# Nanobody mutants against an anti-sigma factor antagonist

The target is an anti-sigma factor antagonist from unclassified Acidobacteriota.

Target sequence: MIFLIWYNLNRTKGSSQSIVLLMKEKAMINLEKKENPEKKGVIISVDGKIDTNGTEALREKIRESLDDVDLRFVIIDLAKCDFITSVGLGMLVGAHKKANAIGKKLAFVNLHKNIESIFRITNLYTFFNVSSKAGQVWGE

Starting nanobody, numbered sequentially: EVQLQASGGGLVQAGGSLRLSCAASRSLSSFIMMGWYRQAPGKQRELVASILGEYILPYPDSVKGRFAISRDNAENTVYLQMNSLKPEDTAVYYCNTLDGDFRAFWGQGTQVTVSS

In silico complex, binder last:
């Protein structure tokens, strides 16, 4: 399907539509990791939507961080994220349970009002580790 | 539109058991969350038990070890097994669901009265 759409677009209109299709595939979420080795922590800053593609990208970043023997605290900064799907929410529940099982702490900071509302109506606000900032998570 | 029918309440002696049922008008797989709440006279409604996706969330200390939530997808029904009942469990019990768009649906409630 994507190749057929790409093929037809190129017959009628140069290569600019191929770039647009590729940009649609890639431009769903930006994830930046910033480590604090002194605190054995990492902050994963989410810029974008935790939708189908965003869920998979975030899952991998969380997995990498939980598997890192030098990290104790994994902090998800949601300041630039105002959207999460039910699938994304389920992924975060699984990640939280995994972190607890291996003796690490997964936490969420800077919740956008929309995300906070979803955490509250799903009864996850008290289940998750929610703080106003990273220093509160690692005890500083 | 979603309809939830809660049943199974009644009068029971302290130490007894009840099982509440909540029959849903559509497949349970269409919900991201299913839960039980209760409201005693003069108190705010409080969460008693919930399932999010495939995960049972931790119970409040007031019911932990005594209450258990479960579901039967074939019957489109959510259950609350209540054991070792105490007079302080006396309340109207409500089932609740959220769909994939986080819209909430509530049952009418079923009265549970625990006498000493």
């Amino acid at each position: 399907m994507i190749f057929l759409i790409w093929y037809n677009l190129n017959r009628t209109k140069g290569s600019s539509q191929s770039i647009v299709l590729l940009m649609k595939e890639k431009a769903m979420i930006n994830l930046e990791k910033k480590e604090n080795p002194e605190k054995k922590g990492v902050i994963i800053s989410v810029d974008g939507k935790i939708d189908t593609n965003g869920t998979e990208a975030l899952r991998e970043k969380i997995r990498e961080s939980l598997d890192d023997v030098d990290l104790r605290f994994v902090i998800i900064d949601l300041a630039k994220c105002d959207f999460i799907t039910s699938v994304g929410l389920g992924m975060l529940v699984g990640a939280h349970k995994k972190a607890n099982a291996i003796g690490k702490k997964l936490a969420f900071v800077n919740l956008h009002k929309n995300i906070e509302s979803i955490f509250r109506i799903t009864n996850l606000y008290t289940f998750f580790n929610v703080s106003s900032k990273a220093g509160q998570v690692w005890g500083e | 539109e979603v309809q939830l029918q809660a049943s199974g309440g009644g009068l029971v002696q302290a130490g007894g058991s009840l099982r509440l049922s909540c029959a849903a008008s559509r497949s349970l797989s269409s919900f991201i969350m299913m839960g039980w709440y209760r409201q005693a006279p003069g108190k705010q409604r409080e969460l008693v038990a919930s399932i999010l996706g495939e995960y049972i969330l931790p119970y409040p200390d007031s019911v932990k070890g005594r209450f258990a939530i479960s579901r039967d997808n074939a019957e489109n029904t959510v259950y609350l097994q209540m054991n070792s009942l105490k007079p302080e469990d006396t309340a109207v019990y409500y089932c609740n669901t959220l769909d994939g768009d986080f819209r909430a649906f509530w049952g009418q409630g079923t009265q549970v009265t625990v006498s000493s």

All structures here are computed, and the binding outcomes are predictions drawn from them rather than measurements.

## S50R and L98I

The binder bearing S50R and L98I is predicted to fall far short of the parent sequence, here the starting nanobody. In CDR2, Ser50 only grazes target Asn123, whereas Arg50 hydrogen-bonds to its backbone. However, binder Leu52 shifts from target Thr122 and Leu124 to Val93, and in CDR3, Ile98 keeps target Thr122 but loses Ile121. The disturbed packing may outweigh the new bond.

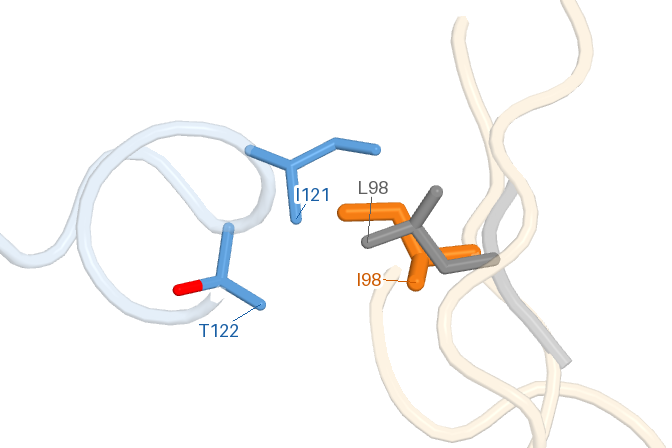
L98I beside target Ile121 and Thr122, with the old side chain gray, the new one orange and target residues blue. The close-ups each come from a single predicted structure, whose polar contacts are dashed; some don't hold up in repeat predictions, and the text doesn't count them.

## L57T, G100H and F102Y

With L57T, G100H and F102Y, modelled engagement of the target wanes. Leu57 in CDR2 lies against target Asn123, Leu124 and Phe127, contacts the smaller Thr57 abandons. In CDR3, His100 only brushes the target, and Tyr102 gains Phe83 and a backbone hydrogen bond to Ile84 but gives up Leu89 and Thr122. Framework Tyr37 also loses its hydrogen bond to target Asn123.

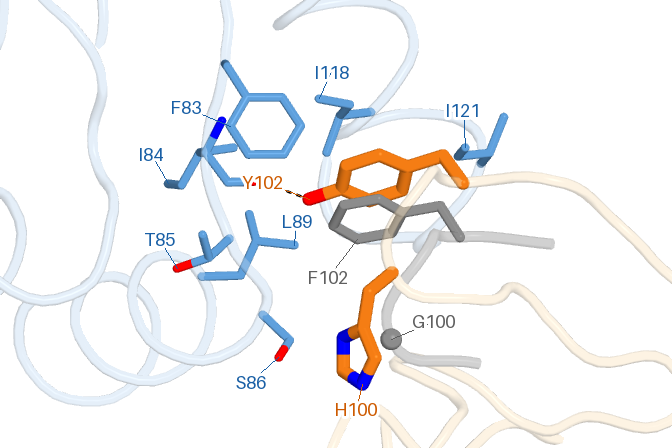
F102Y and G100H near target Phe83, Ile84, Ser86 and Leu89.

## Y55H, P58E and F102L

Together, Y55H, P58E and F102L greatly weaken predicted binding. No reliable complex emerges, so only the old contacts offer clues. In CDR2, Tyr55 covers target Val93, Gly94 and Lys97, and Pro58 meets Phe127, while binder Phe102 sits among target Leu89, Ile118, Ile121 and Thr122. A charge beside Phe127 or a smaller side chain in that hydrophobic patch could each be costly.

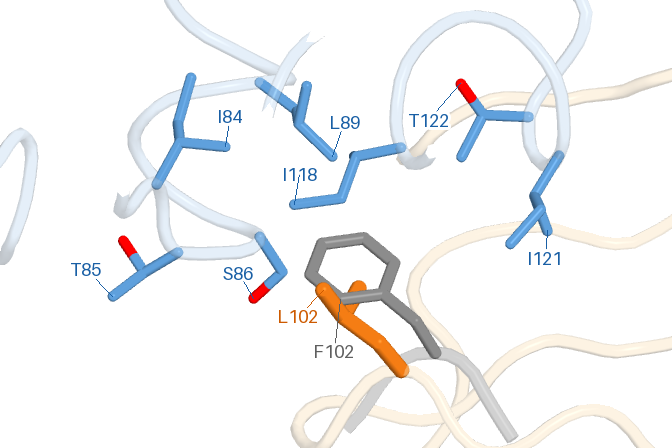
F102L among target Leu89, Ile118, Ile121 and Thr122.

## Y55F and L98M

All told, the Y55F and L98M mutant is expected to bind the target more weakly. Phe55 keeps the tyrosine's contacts without its hydroxyl. Met98 retains target Ile121 but loses Thr122, and binder Phe102 slips off Ile121. Looser CDR3 packing is a possible cause, though the two mutations cannot be separated.

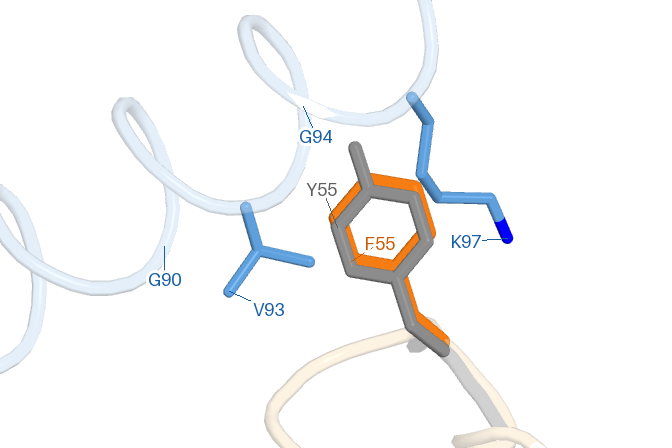
Y55F against target Val93, Gly94 and Lys97.

## S50H, L52S and F102L

For S50H, L52S and F102L, the computed call is strongly unfavorable, and the binder cannot be placed with confidence. Serine replaces the leucine that covers target Thr122 and Leu124, position 102 loses its ring, and histidine adds bulk beside target Asn123. Shrinking both hydrophobic side chains plausibly leaves too little to hold the interface.

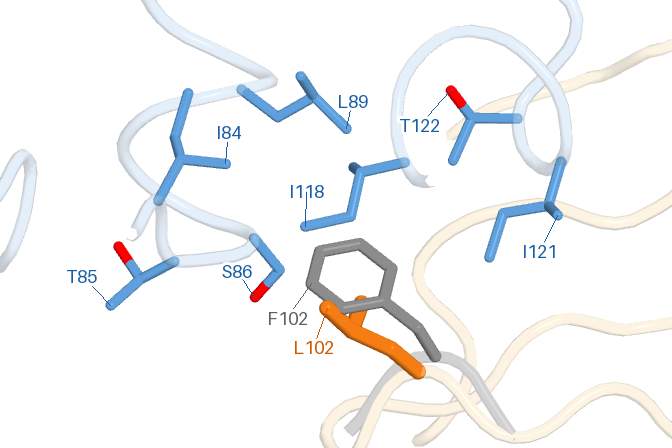
F102L, overlaid on the parent's pose, near target Leu89, Ile118 and Ile121.

## S50R, L52M and L57P

The combination of S50R, L52M and L57P is predicted to strongly disfavor complex formation. No dependable pose shows why. All three lie in CDR2, which faces the target's Thr122 to Phe127 stretch. Proline may distort the binder's backbone while removing the leucine that rests there.

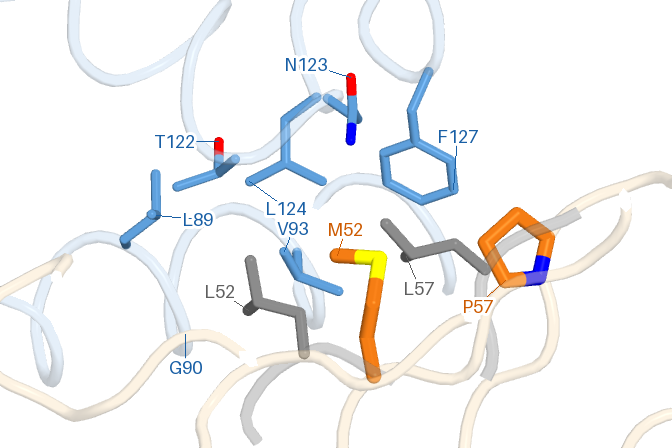
L52M and L57P facing target Thr122, Asn123, Leu124 and Phe127.

## L52F and G100S

The binder bearing L52F and G100S is predicted to outperform the parent sequence. Phe52 keeps target Thr122 and Leu124 and extends to Leu89, Gly90 and Val93 on a neighboring helix. Ser100, like the glycine, only skims target Ser86, and binder Phe102 picks up Thr85. The ring's wider hydrophobic coverage is the likelier explanation, although it is not tested alone. This mutant becomes the parent sequence.

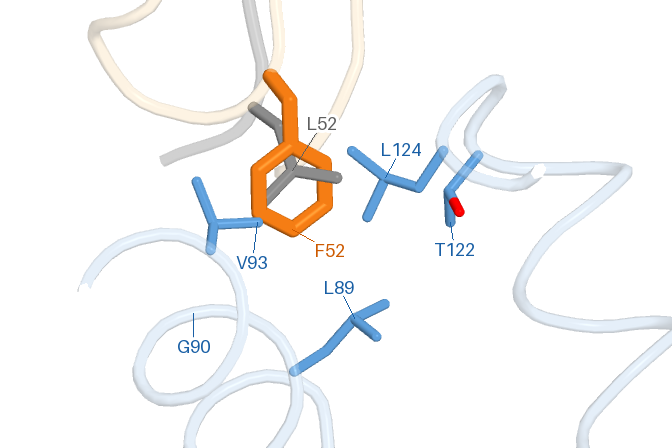
L52F amid target Leu89, Gly90, Val93, Thr122 and Leu124.

## L57G, P58R and L98I

Predicted engagement by the L57G, P58R and L98I mutant declines. Neither Gly57 nor Arg58 holds a lasting contact, so their grip on target Asn123, Leu124 and Phe127 is gone. Ile98 only grazes target Ile121 and Thr122. Uncovering these largely nonpolar surfaces probably accounts for the decline.

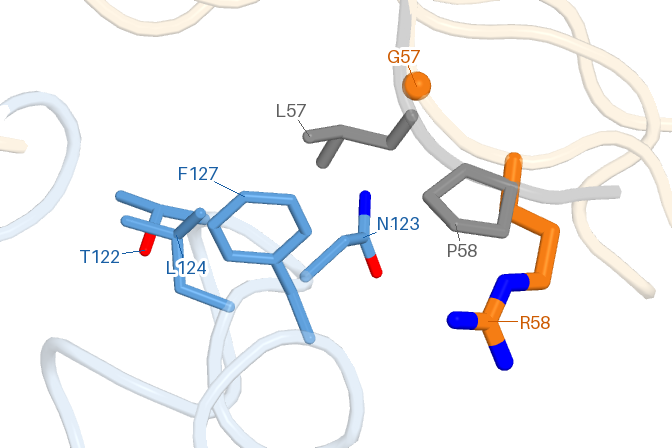
L57G and P58R near target Asn123, Leu124 and Phe127.

## I32L and F52T

I32L with F52T sharply weakens modelled binding, leaving no trustworthy pose. In the parent sequence, Ile32 of CDR1 rests on target Ser86. Leucine is a modest change there, whereas a small, polar threonine seems unable to span target Leu89, Val93 and Leu124 as Phe52 does.

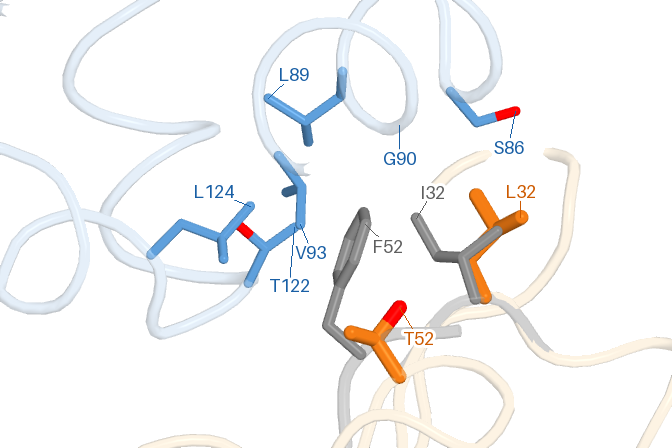
F52T and I32L, overlaid on the parent's pose, near target Ser86, Leu89, Val93 and Leu124.

## F52L and P58L

Overall, the F52L and P58L mutant is expected to bind far more weakly, and its placement is uncertain. Returning to Leu52 removes the ring that reaches target Leu89 and Gly90. Since the starting nanobody docks with that leucine, suspicion also falls on losing Pro58, which touches target Phe127 and may stiffen CDR2.

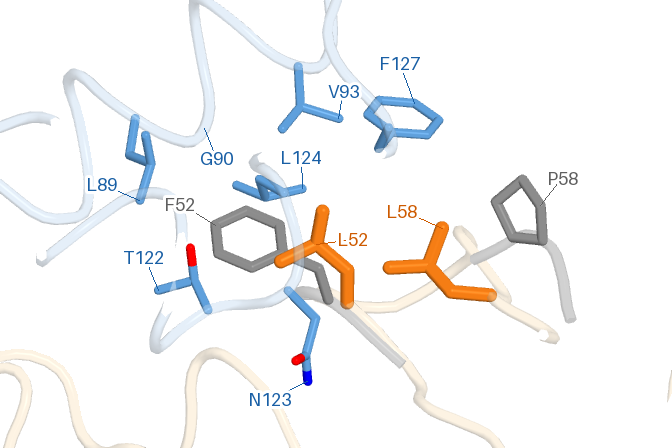
F52L and P58L, overlaid on the parent's pose, near target Val93, Leu124 and Phe127.

## F52Y and F102P

F52Y and F102P receive a strongly unfavorable prediction, with no convincing complex. Tyrosine brings a hydroxyl to a mostly nonpolar site around target Leu89 and Val93. Proline removes the ring lying against target Ile118 and Ile121 and constrains CDR3. Either could be responsible.

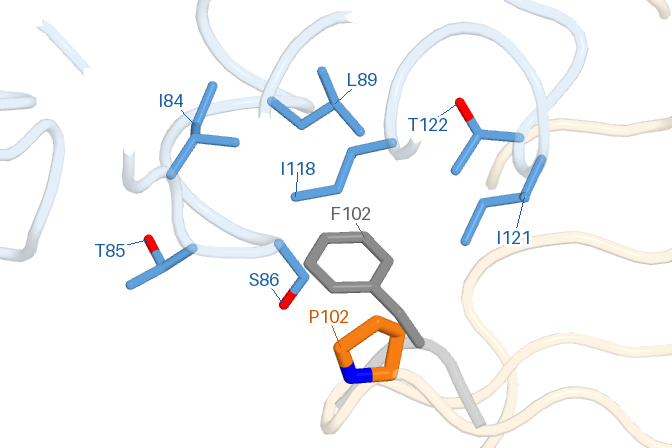
F102P, overlaid on the parent's pose, near target Leu89, Ile118 and Ile121.

## S50Y, L57Y and F102M

In the model, S50Y, L57Y and F102M heavily disfavor complex formation, and no pose is dependable. Two tyrosines may crowd the target loop around Asn123. Methionine stays hydrophobic but lacks the flat face that Phe102 presents to target Leu89 and Ile118.

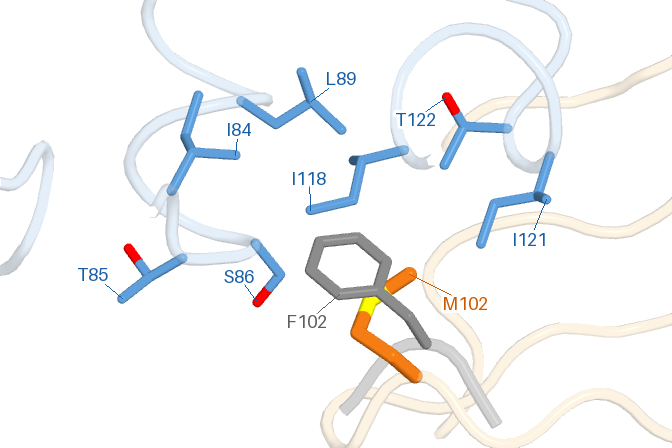
F102M, overlaid on the parent's pose, near target Leu89, Ile118 and Thr122.

## M33H and F102Q

The binder bearing M33H and F102Q is predicted to perform far below the parent sequence and finds no reliable placement. Met33 in CDR1 and Phe102 both contact target Thr122 in the parent. Making both more polar probably suits this hydrophobic region poorly.

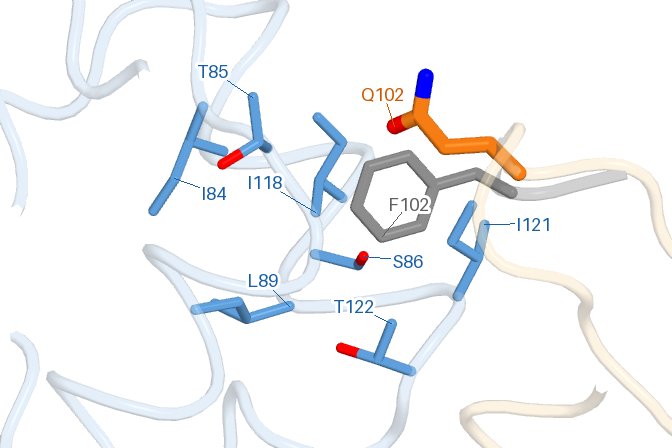
F102Q, overlaid on the parent's pose, near target Ile118, Ile121 and Thr122.

## P58L and L98I

Computed engagement by the P58L and L98I mutant drops steeply. Ile98 keeps target Ile121 and Thr122, but Leu58 scarcely reaches Phe127, and binder Leu57 comes away from target Asn123 and Leu124. This suggests that Pro58 helps position its neighbor as well as making its own contact.

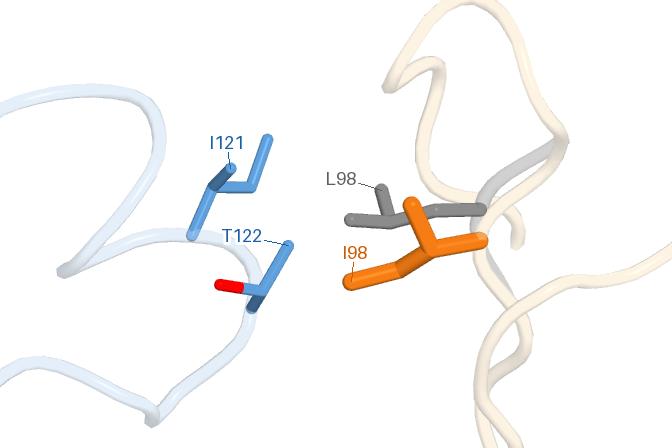
L98I beside target Ile121 and Thr122.

## S50Y, F52H and L57M

S50Y, F52H and L57M together weaken predicted binding. Tyr50 hydrogen-bonds to the backbone of target Asn123, but His52 loses target Gly90 and Thr122, and Met57 holds only Phe127. Binder Leu98 also loses target Ile121. As with Arg50, the added bond does not appear to repay the lost packing.

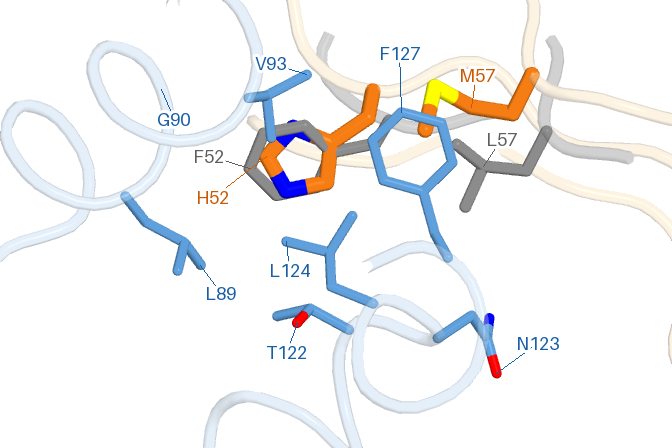
F52H and L57M near target Leu89, Val93, Leu124 and Phe127.

## Y55F and L57F

Taken as a whole, the Y55F and L57F mutant is expected to bind much more weakly, with no credible pose. Phe55 preserved its contacts in an earlier mutant, so the larger ring at 57 may be the problem, fitting target Asn123, Leu124 and Phe127 less well than leucine. Neither mutation is isolated.

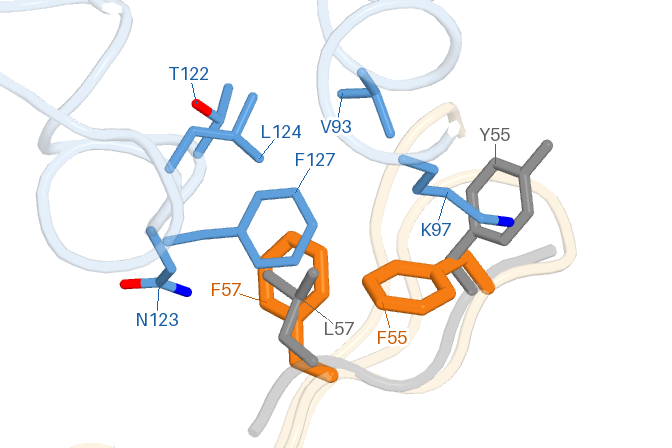
L57F and Y55F near target Val93, Lys97, Leu124 and Phe127.

## S30E, Y55D and L98V

For S30E, Y55D and L98V, the computed call is favorable. Asp55 gives up the tyrosine's contact with target Val93 but forms a salt bridge with Lys97. Val98 keeps target Ile121 and loses Thr122, while Glu30 in CDR1, like the serine, makes no lasting contact. The charge pair is the most visible explanation, though the other mutations may contribute. All three are carried forward.

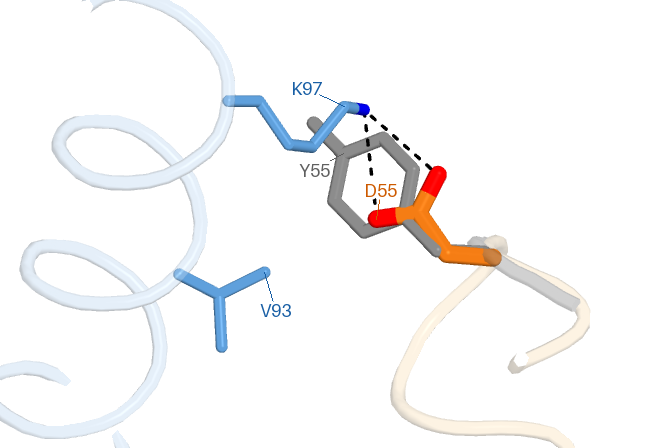
Y55D beside target Val93 and Lys97.

## Resulting design

The best design carries S30E, L52F, Y55D, L98V and G100S. It is predicted to bind far better than the starting nanobody, with a confidently modelled interface.

Final sequence: EVQLQASGGGLVQAGGSLRLSCAASRSLSEFIMMGWYRQAPGKQRELVASIFGEDILPYPDSVKGRFAISRDNAENTVYLQMNSLKPEDTAVYYCNTVDSDFRAFWGQGTQVTVSS

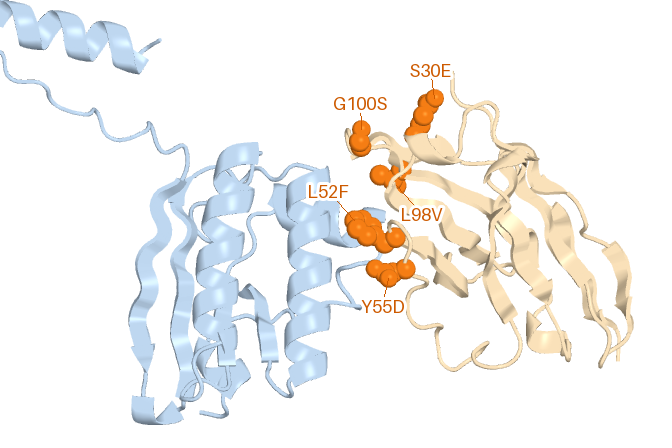
The final complex, with the target pale blue, the binder pale orange and side chains that differ from the start as orange spheres.

## What this target wants

The predictions favor two aromatic anchors on the binder: Phe52 across target Leu89, Val93, Thr122 and Leu124, and Phe102 against target Thr85, Ser86, Leu89, Ile118 and Thr122. They also favor Leu57 and Pro58 along the target loop from Asn123 to Phe127, an acidic residue at 55 facing target Lys97, and a compact hydrophobic residue at 98 against target Ile121. Binder Ile32 and Met33 cover target Ser86 and Thr122, while Tyr37, Leu47 and a small Ser50 surround target Asn123.

The models argue against replacing either phenylalanine, altering Leu57 or Pro58, enlarging position 50, or trading hydrophobic packing for a hydrogen bond. Every mutant combines several mutations, so these preferences are inferred from recurring patterns.